# Side-chain swaps in a minibinder against a DUF4242 protein

The target was a bacterial DUF4242 domain-containing protein.

Target sequence: MLRKYVIERNVAGIGAEPVEALCGIALQSNRVLDELGTGVQWLHSYVVDDKTYCVYLARDPELIREHARRAGIPADAIAEVKSVMEPTMAPA

Starting minibinder: MKLSLEEAQRIARRAAEHGPRSAKLALKGIVGVFAADGVVDEEELERRIRRILGDFVDPRTLERLLEVSRADFREAREVEEERRR

The two are predicted to dock like this:
Amino acid sequence: MLRKYVIERNVAGIGAEPVEALCGIALQSNRVLDELGTGVQWLHSYVVDDKTYCVYLARDPELIREHARRAGIPADAIAEVKSVMEPTMAPA
Amino acid sequence: MKLSLEEAQRIARRAAEHGPRSAKLALKGIVGVFAADGVVDEEELERRIRRILGDFVDPRTLERLLEVSRADFREAREVEEERRR
Repeated sequence: MLRKYVIERNVAGIGAEPVEALCGIALQSNRVLDELGTGVQWLHSYVVDDKTYCVYLARDPELIREHARRAGIPADAIAEVKSVMEPTMAPA
Repeated sequence: MKLSLEEAQRIARRAAEHGPRSAKLALKGIVGVFAADGVVDEEELERRIRRILGDFVDPRTLERLLEVSRADFREAREVEEERRR
């Protein structure tokens, strides 16, 4: 069963990187994901000034750590998504 | 995944215009793709990196980028050889 995770990666200055640099990171990440198989999947990432918030599906967080190790990117925090809050949850 | 040499060169050149860190990030993905495919050997990869980046980074920075690229290339090649055993 795949669970959803948010990974924080501290990367100084990443928010100022051009799309070409982000493309390079994505190429490396995708190659590693292909090696690891379907038990870890990248959905998307939010890139801010000095950090990324990456959204993944994985069977367990060790696959996320192994992906990070092979791809040469940090995995400074890994949080399992327990639920999603949204405005429509509030009674009218 | 196929990445043409022309596309790889364009990506690396444009990244290098932003600075050596951007070039390093772009090269990491590019080097890994070519190492896994086996289309380009290490010597040819290094010649191309020197040709593309030599005008954008100082010689010391270029040698650091090559050192990192060699390490990335060898690591990716080792992983691919393990998978093919």

All structures and binding changes here were predicted computationally, not measured.

## Trial 1: glycine 32 to alanine, valine 33 to leucine, alanine 76 to glycine

The binder's Val33, in helix 2, rested against target Leu27, while its Gly32 and helix 4's Ala76 grazed target Arg31. The predicted outcome was a large loss of affinity relative to the starting design. No reliable complex emerged. Extra bulk on helix 2 may have crowded the target, but no swap was tested alone.

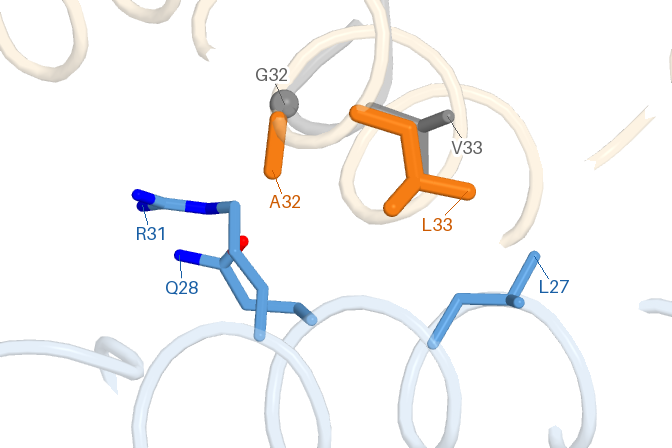
Glycine 32 to alanine and valine 33 to leucine near target Leu27 and Arg31, with old side chains gray, new ones orange and target residues blue. In every panel, a dashed line is a polar contact in that particular model; some don't hold up in repeat predictions, and the text doesn't count them.

## Trial 2: arginine 21 to valine

In binder helix 2, Arg21 formed a salt bridge with target Glu17 and a hydrogen bond to the backbone of target Ala12. On this prediction, valine would make binding much weaker. The variant could not be placed confidently, probably because a short, nonpolar side chain can supply neither interaction.

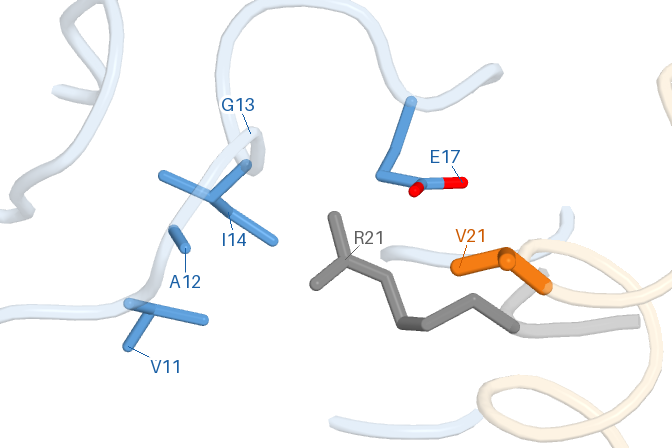
Arginine 21 to valine near target Ala12 and Glu17.

## Trial 3: leucine 3 to methionine, serine 22 to threonine, leucine 25 to threonine

The binder's loop residue Leu3 brushed target Leu27. In helix 2, Ser22 hydrogen-bonded to target Glu17 and touched Pro18, while Leu25 covered target Glu17, Ala21 and Ile25. The combined change hurt predicted binding, leaving no dependable pose. Losing leucine's hydrophobic coverage was one plausible cause among the three swaps.

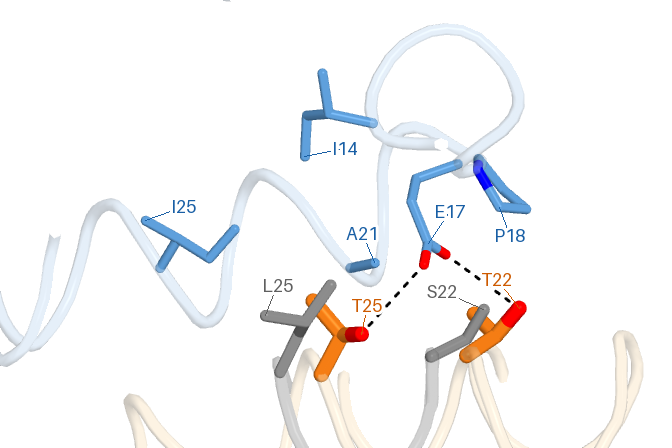
Leucine 25 to threonine and serine 22 to threonine near target Glu17, Pro18 and Ile25.

## Trial 4: isoleucine 11 to valine, arginine 14 to lysine, histidine 18 to threonine

Along binder helix 1, Ile11 and Arg14 lay against target Glu20, the arginine forming a salt bridge, and His18 met target Pro18. Engineered into the running best, these swaps greatly loosened modelled binding. The docking became uncertain, perhaps because three shorter side chains left this helix with too little reach.

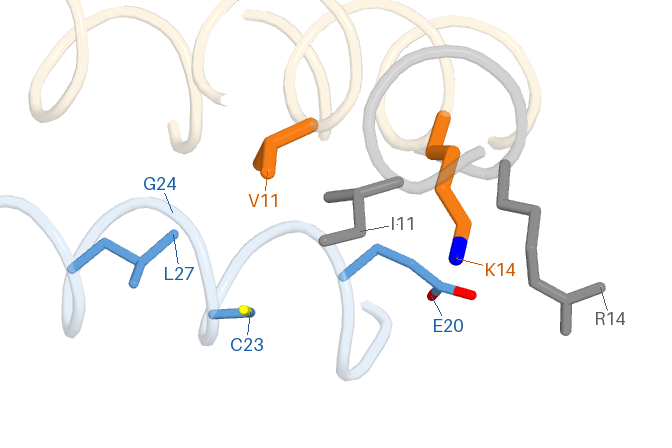
Isoleucine 11 to valine and arginine 14 to lysine near target Glu20.

## Trial 5: glycine 29 to serine

Gly29, in binder helix 2, lightly touched target Gly24, Leu27, Gln28 and Arg31. Here was the deal with the serine variant: it was predicted to bind far worse. No convincing complex formed. Glycine lets helices approach closely, so even serine's small side chain may have wedged them apart.

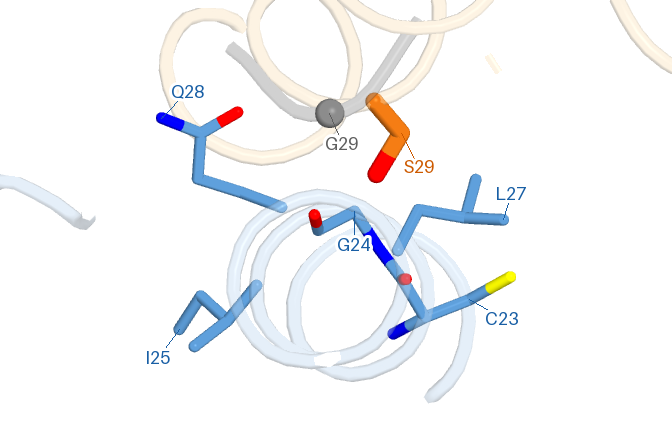
Glycine 29 to serine, overlaid on the earlier pose, near target Gly24, Leu27 and Gln28.

## Trial 6: arginine 14 to tyrosine

This swap replaced only the binder arginine that paired with target Glu20. Tyrosine was likely a major setback for predicted affinity. Its placement was unresolved, but a rigid, neutral ring would presumably be a poor substitute for a flexible positive group beside a carboxylate.

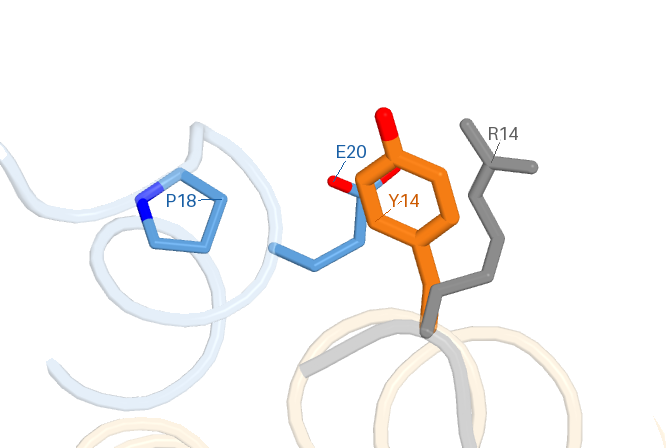
Arginine 14 to tyrosine near target Pro18 and Glu20.

## Trial 7: leucine 3 to alanine, histidine 18 to arginine, glycine 29 to lysine

Binder Leu3 skimmed target Leu27, His18 leaned on target Pro18, and Gly29 faced the target helix around Gly24. The prediction was a steep loss of affinity, with no trustworthy pose. Lysine at 29 could have caused the crowding suspected with serine, although the other swaps may have contributed.

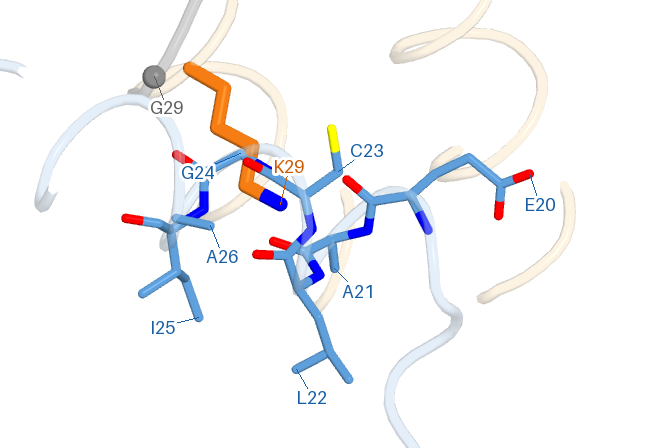
Glycine 29 to lysine, overlaid on the earlier pose, near target Cys23, Gly24 and Ile25.

## Trial 8: serine 22 to alanine

Binder Ser22 sat against target Pro18 and hydrogen-bonded to target Glu17. By this prediction, alanine would make binding stronger, and the variant became the running best. Ala22 kept the proline contact without the hydrogen bond, and elsewhere binder Glu80 came near the like-charged target Glu35. Alanine's greater helix propensity and easier burial may have outweighed both drawbacks.

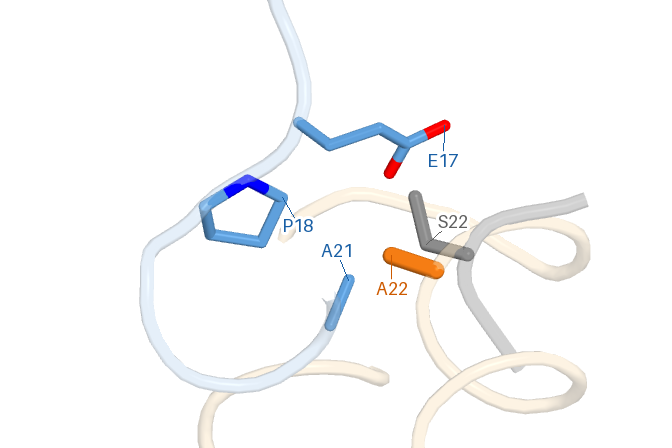
Serine 22 to alanine near target Glu17, Pro18 and Ala21.

## Trial 9: lysine 28 to tyrosine

Lys28, in binder helix 2, lay along target Gln28. The change badly hurt computed binding, and no clear bound arrangement remained. The site may have needed a flexible, positively charged side chain, and tyrosine offered neither property.

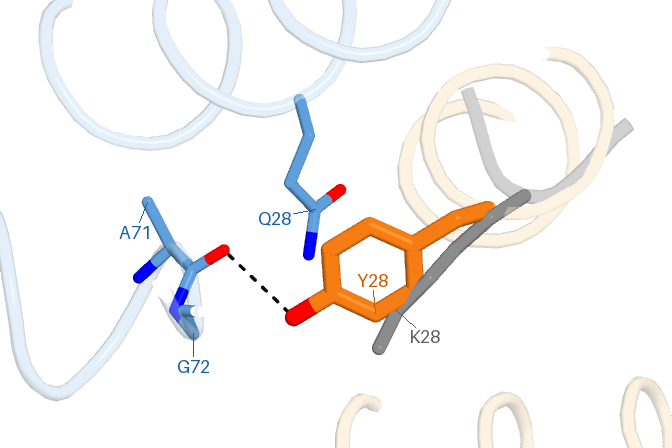
Lysine 28 to tyrosine near target Gln28, Ala71 and Gly72.

## Trial 10: leucine 25 to tryptophan, aspartate 72 to asparagine, valine 79 to serine

Binder Leu25 contacted target Glu17, Ala21 and Ile25, whereas Asp72 and Val79, in helix 4, had no consistent target partner in the running best. Built into that design, the swaps tightened predicted binding, and all three were carried forward.

Trp25 lay across target Ala21 and Ile25 and reached target Ile73. Ser79 hydrogen-bonded to target Glu35, while Asn72 made no lasting contact. The broad indole plausibly covered more hydrophobic surface, but the gain could only be assigned to the trio.

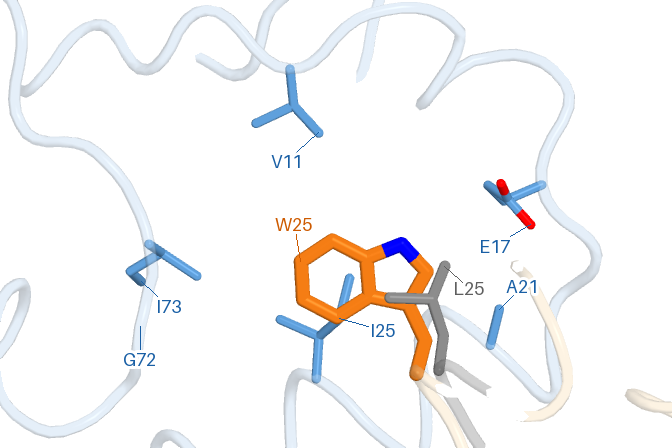
Leucine 25 to tryptophan near target Ala21, Ile25 and Ile73.

## Trial 11: alanine 22 to lysine, alanine 76 to aspartate, glutamate 80 to lysine

Binder Ala22 met target Pro18, Ala76 grazed target Arg31 and Glu35, and Glu80 sat near that same glutamate. The upshot for this variant was much worse predicted binding, without a credible pose. Crowding at 22 or a new negative charge at 76 may have overwhelmed any relief of repulsion at 80.

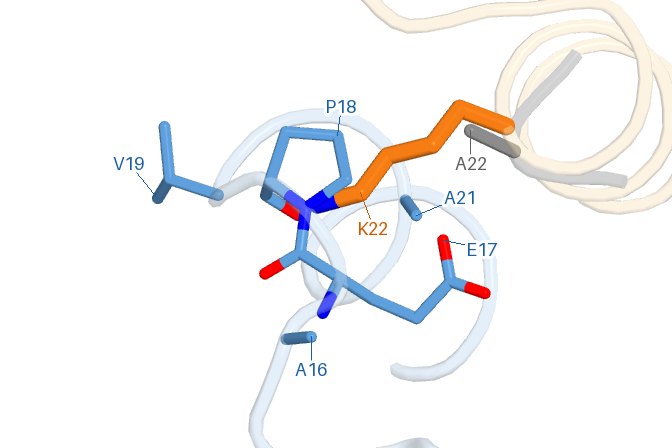
Alanine 22 to lysine, overlaid on the earlier pose, near target Glu17 and Pro18.

## Trial 12: leucine 3 to arginine, lysine 28 to glutamate, glutamate 80 to glutamine

Binder Leu3 just reached target Leu27, Lys28 rested on target Gln28, and Glu80 neighbored target Glu35. Going by the model, the set was likely a severe setback. Its contacts could not be established. Charge reversal at 28 was a reasonable suspect given the tyrosine result, but it was not isolated.

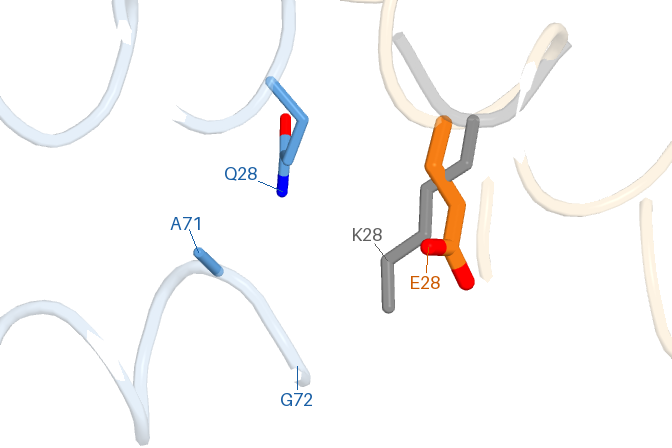
Lysine 28 to glutamate near target Gln28, Ala71 and Gly72.

## Trial 13: arginine 14 to lysine, isoleucine 30 to tyrosine, alanine 76 to proline

Binder Arg14 was salt-bridged to target Glu20. Helix 2's Ile30 had glancing contact with target Leu27, as Ala76 did with target Arg31 and Glu35. The predicted outcome was a sharp drop in affinity, with no settled complex. Lysine preserved the charge but changed the hydrogen-bond geometry, tyrosine added bulk, and proline could have distorted helix 4. Any of these might have been responsible.

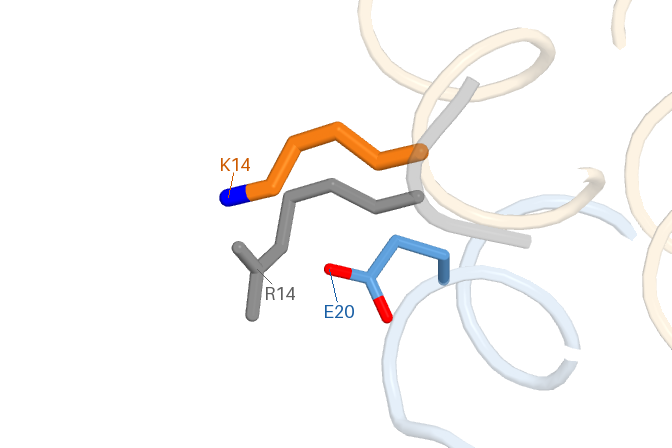
Arginine 14 to lysine near target Glu20.

## Trial 14: methionine 1 to phenylalanine

Met1, on the binder's N-terminal loop, touched target Asn30 and Arg31 in the running best. On this prediction, phenylalanine would make binding weaker. Phe1 found no stable partner, and binder Ser79 lost its hydrogen bond to target Glu35. Flexible methionine may have followed this surface more easily than a ring could.

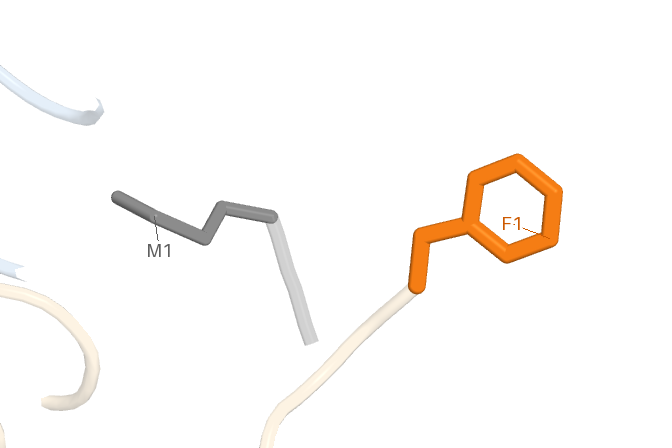
Methionine 1 to phenylalanine, with the old binder overlaid on the new pose and no target residue close enough to draw.

## Trial 15: alanine 15 to valine

Ala15, in binder helix 1, made slight contact with target Glu20 and Ala21. The swap hurt modelled binding considerably and left the binder's position uncertain. Branched valine probably needed more room than was available, and it also suits helices less well. A light contact need not mean spare space.

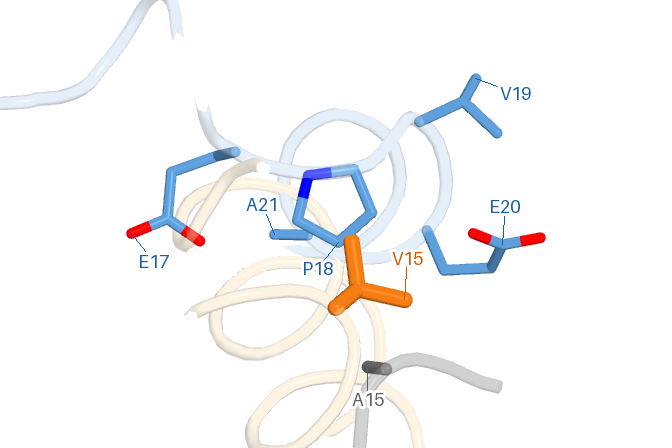
Alanine 15 to valine, overlaid on the earlier pose, near target Glu20 and Ala21.

## Trial 16: arginine 21 to glutamate

Binder Arg21 engaged target Glu17 and the backbone of target Ala12. Introduced into the running best, glutamate loosened predicted binding. Glu21 only brushed target Glu17, and losing both polar interactions probably explained the decline, as with valine. The contacts did not explain why charge reversal cost less than valine had in the starting design.

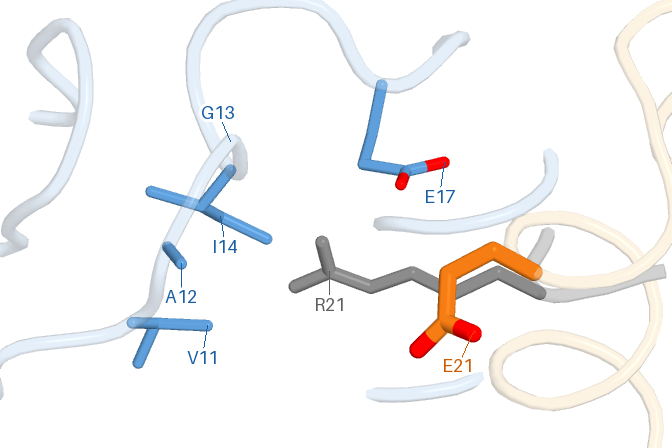
Arginine 21 to glutamate near target Ala12 and Glu17.

## Trial 17: tryptophan 25 to alanine

Binder Trp25 spanned target Ala21, Ile25 and Ile73. So here was the deal with alanine: it bound far worse in the model. No reliable pose survived, presumably because a methyl group left the hydrophobic patch uncovered. This single swap showed that the position mattered, though it did not isolate tryptophan's advantage over leucine.

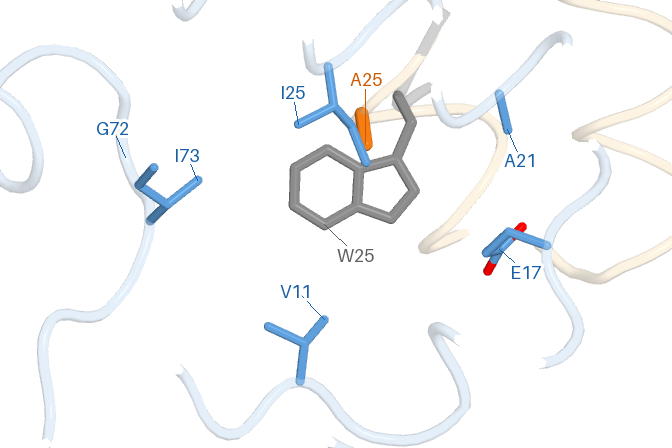
Tryptophan 25 to alanine near target Ala21, Ile25 and Ile73.

## Trial 18: tryptophan 25 to lysine, glycine 29 to histidine, glycine 32 to glutamine

Binder Trp25 covered the hydrophobic patch, Gly29 skimmed target Gly24, Leu27 and Gln28, and Gly32 grazed target Gln28 and Arg31. The combination was likely a large setback for computed affinity. It yielded no convincing complex, consistent with putting charge on a nonpolar surface and bulk between closely spaced helices.

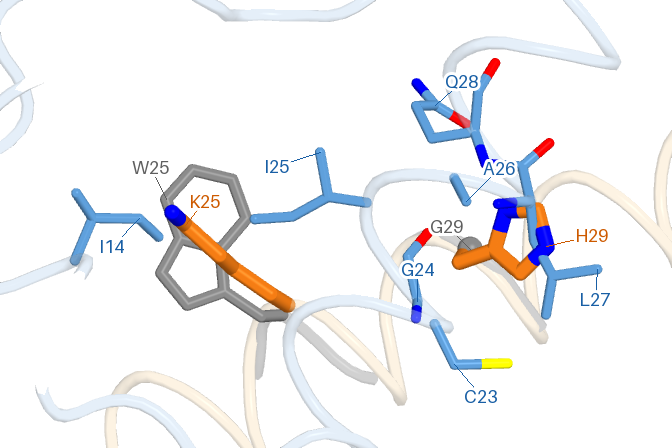
Tryptophan 25 to lysine and glycine 29 to histidine, overlaid on the earlier pose, near target Gly24, Ile25 and Leu27.

## Trial 19: lysine 28 to arginine

Binder Lys28 still rested against target Gln28. The predicted outcome was a large gain of affinity, and the swap was kept.

Arg28 hydrogen-bonded to the backbone of target Ala71. Helix 4's contacts changed too: binder Asn72 gained a hydrogen bond to target Gln28, and Ala76 settled against target Arg31. Target Glu35 lost both its bond to binder Ser79 and its unfavorable proximity to binder Glu80. Arginine kept the positive charge that tyrosine and glutamate had removed, and its longer reach and extra hydrogen-bond donors probably let it engage the target backbone.

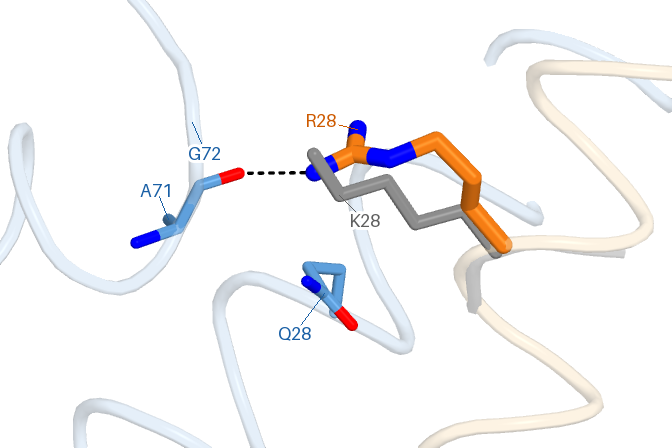
Lysine 28 to arginine near target Gln28, Ala71 and Gly72.

## The overall best and what this target wants

The best design came from trial 19 and was predicted to bind far better than the start, with a confidently modelled interface. It carried serine 22 to alanine, leucine 25 to tryptophan, lysine 28 to arginine, aspartate 72 to asparagine and valine 79 to serine.

Final sequence: MKLSLEEAQRIARRAAEHGPRAAKWALRGIVGVFAADGVVDEEELERRIRRILGDFVDPRTLERLLEVSRANFREARESEEERRR

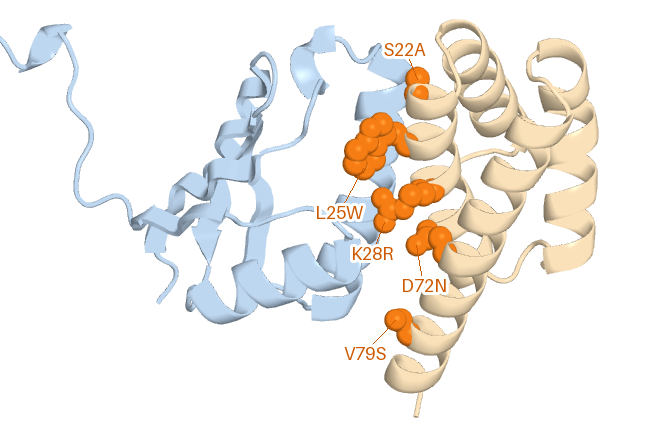
The final complex, with the target pale blue, the binder pale orange and side chains that differ from the start as orange spheres.

The predictions favored an interface centered on binder helix 2: a large hydrophobic residue at 25 over target Ala21 and Ile25, a small alanine at 22 against target Pro18, and arginines at 21 and 28 for target Glu17 and the target Ala71 backbone, respectively. On helix 1, they favored keeping Arg14 beside target Glu20, although the final model showed packing there without the salt bridge. Helix 4 added Asn72 against target Gln28 and Ala76 against target Arg31, neither tested alone.

The predictions argued against enlarging binder Gly29 or Ala15, shrinking residue 25, putting phenylalanine at 1, or giving up the positive side chains at 14, 21 and 28. Overall, they favored small residues where the helices met closely, broad coverage of the hydrophobic patch, and long positive side chains around its edges.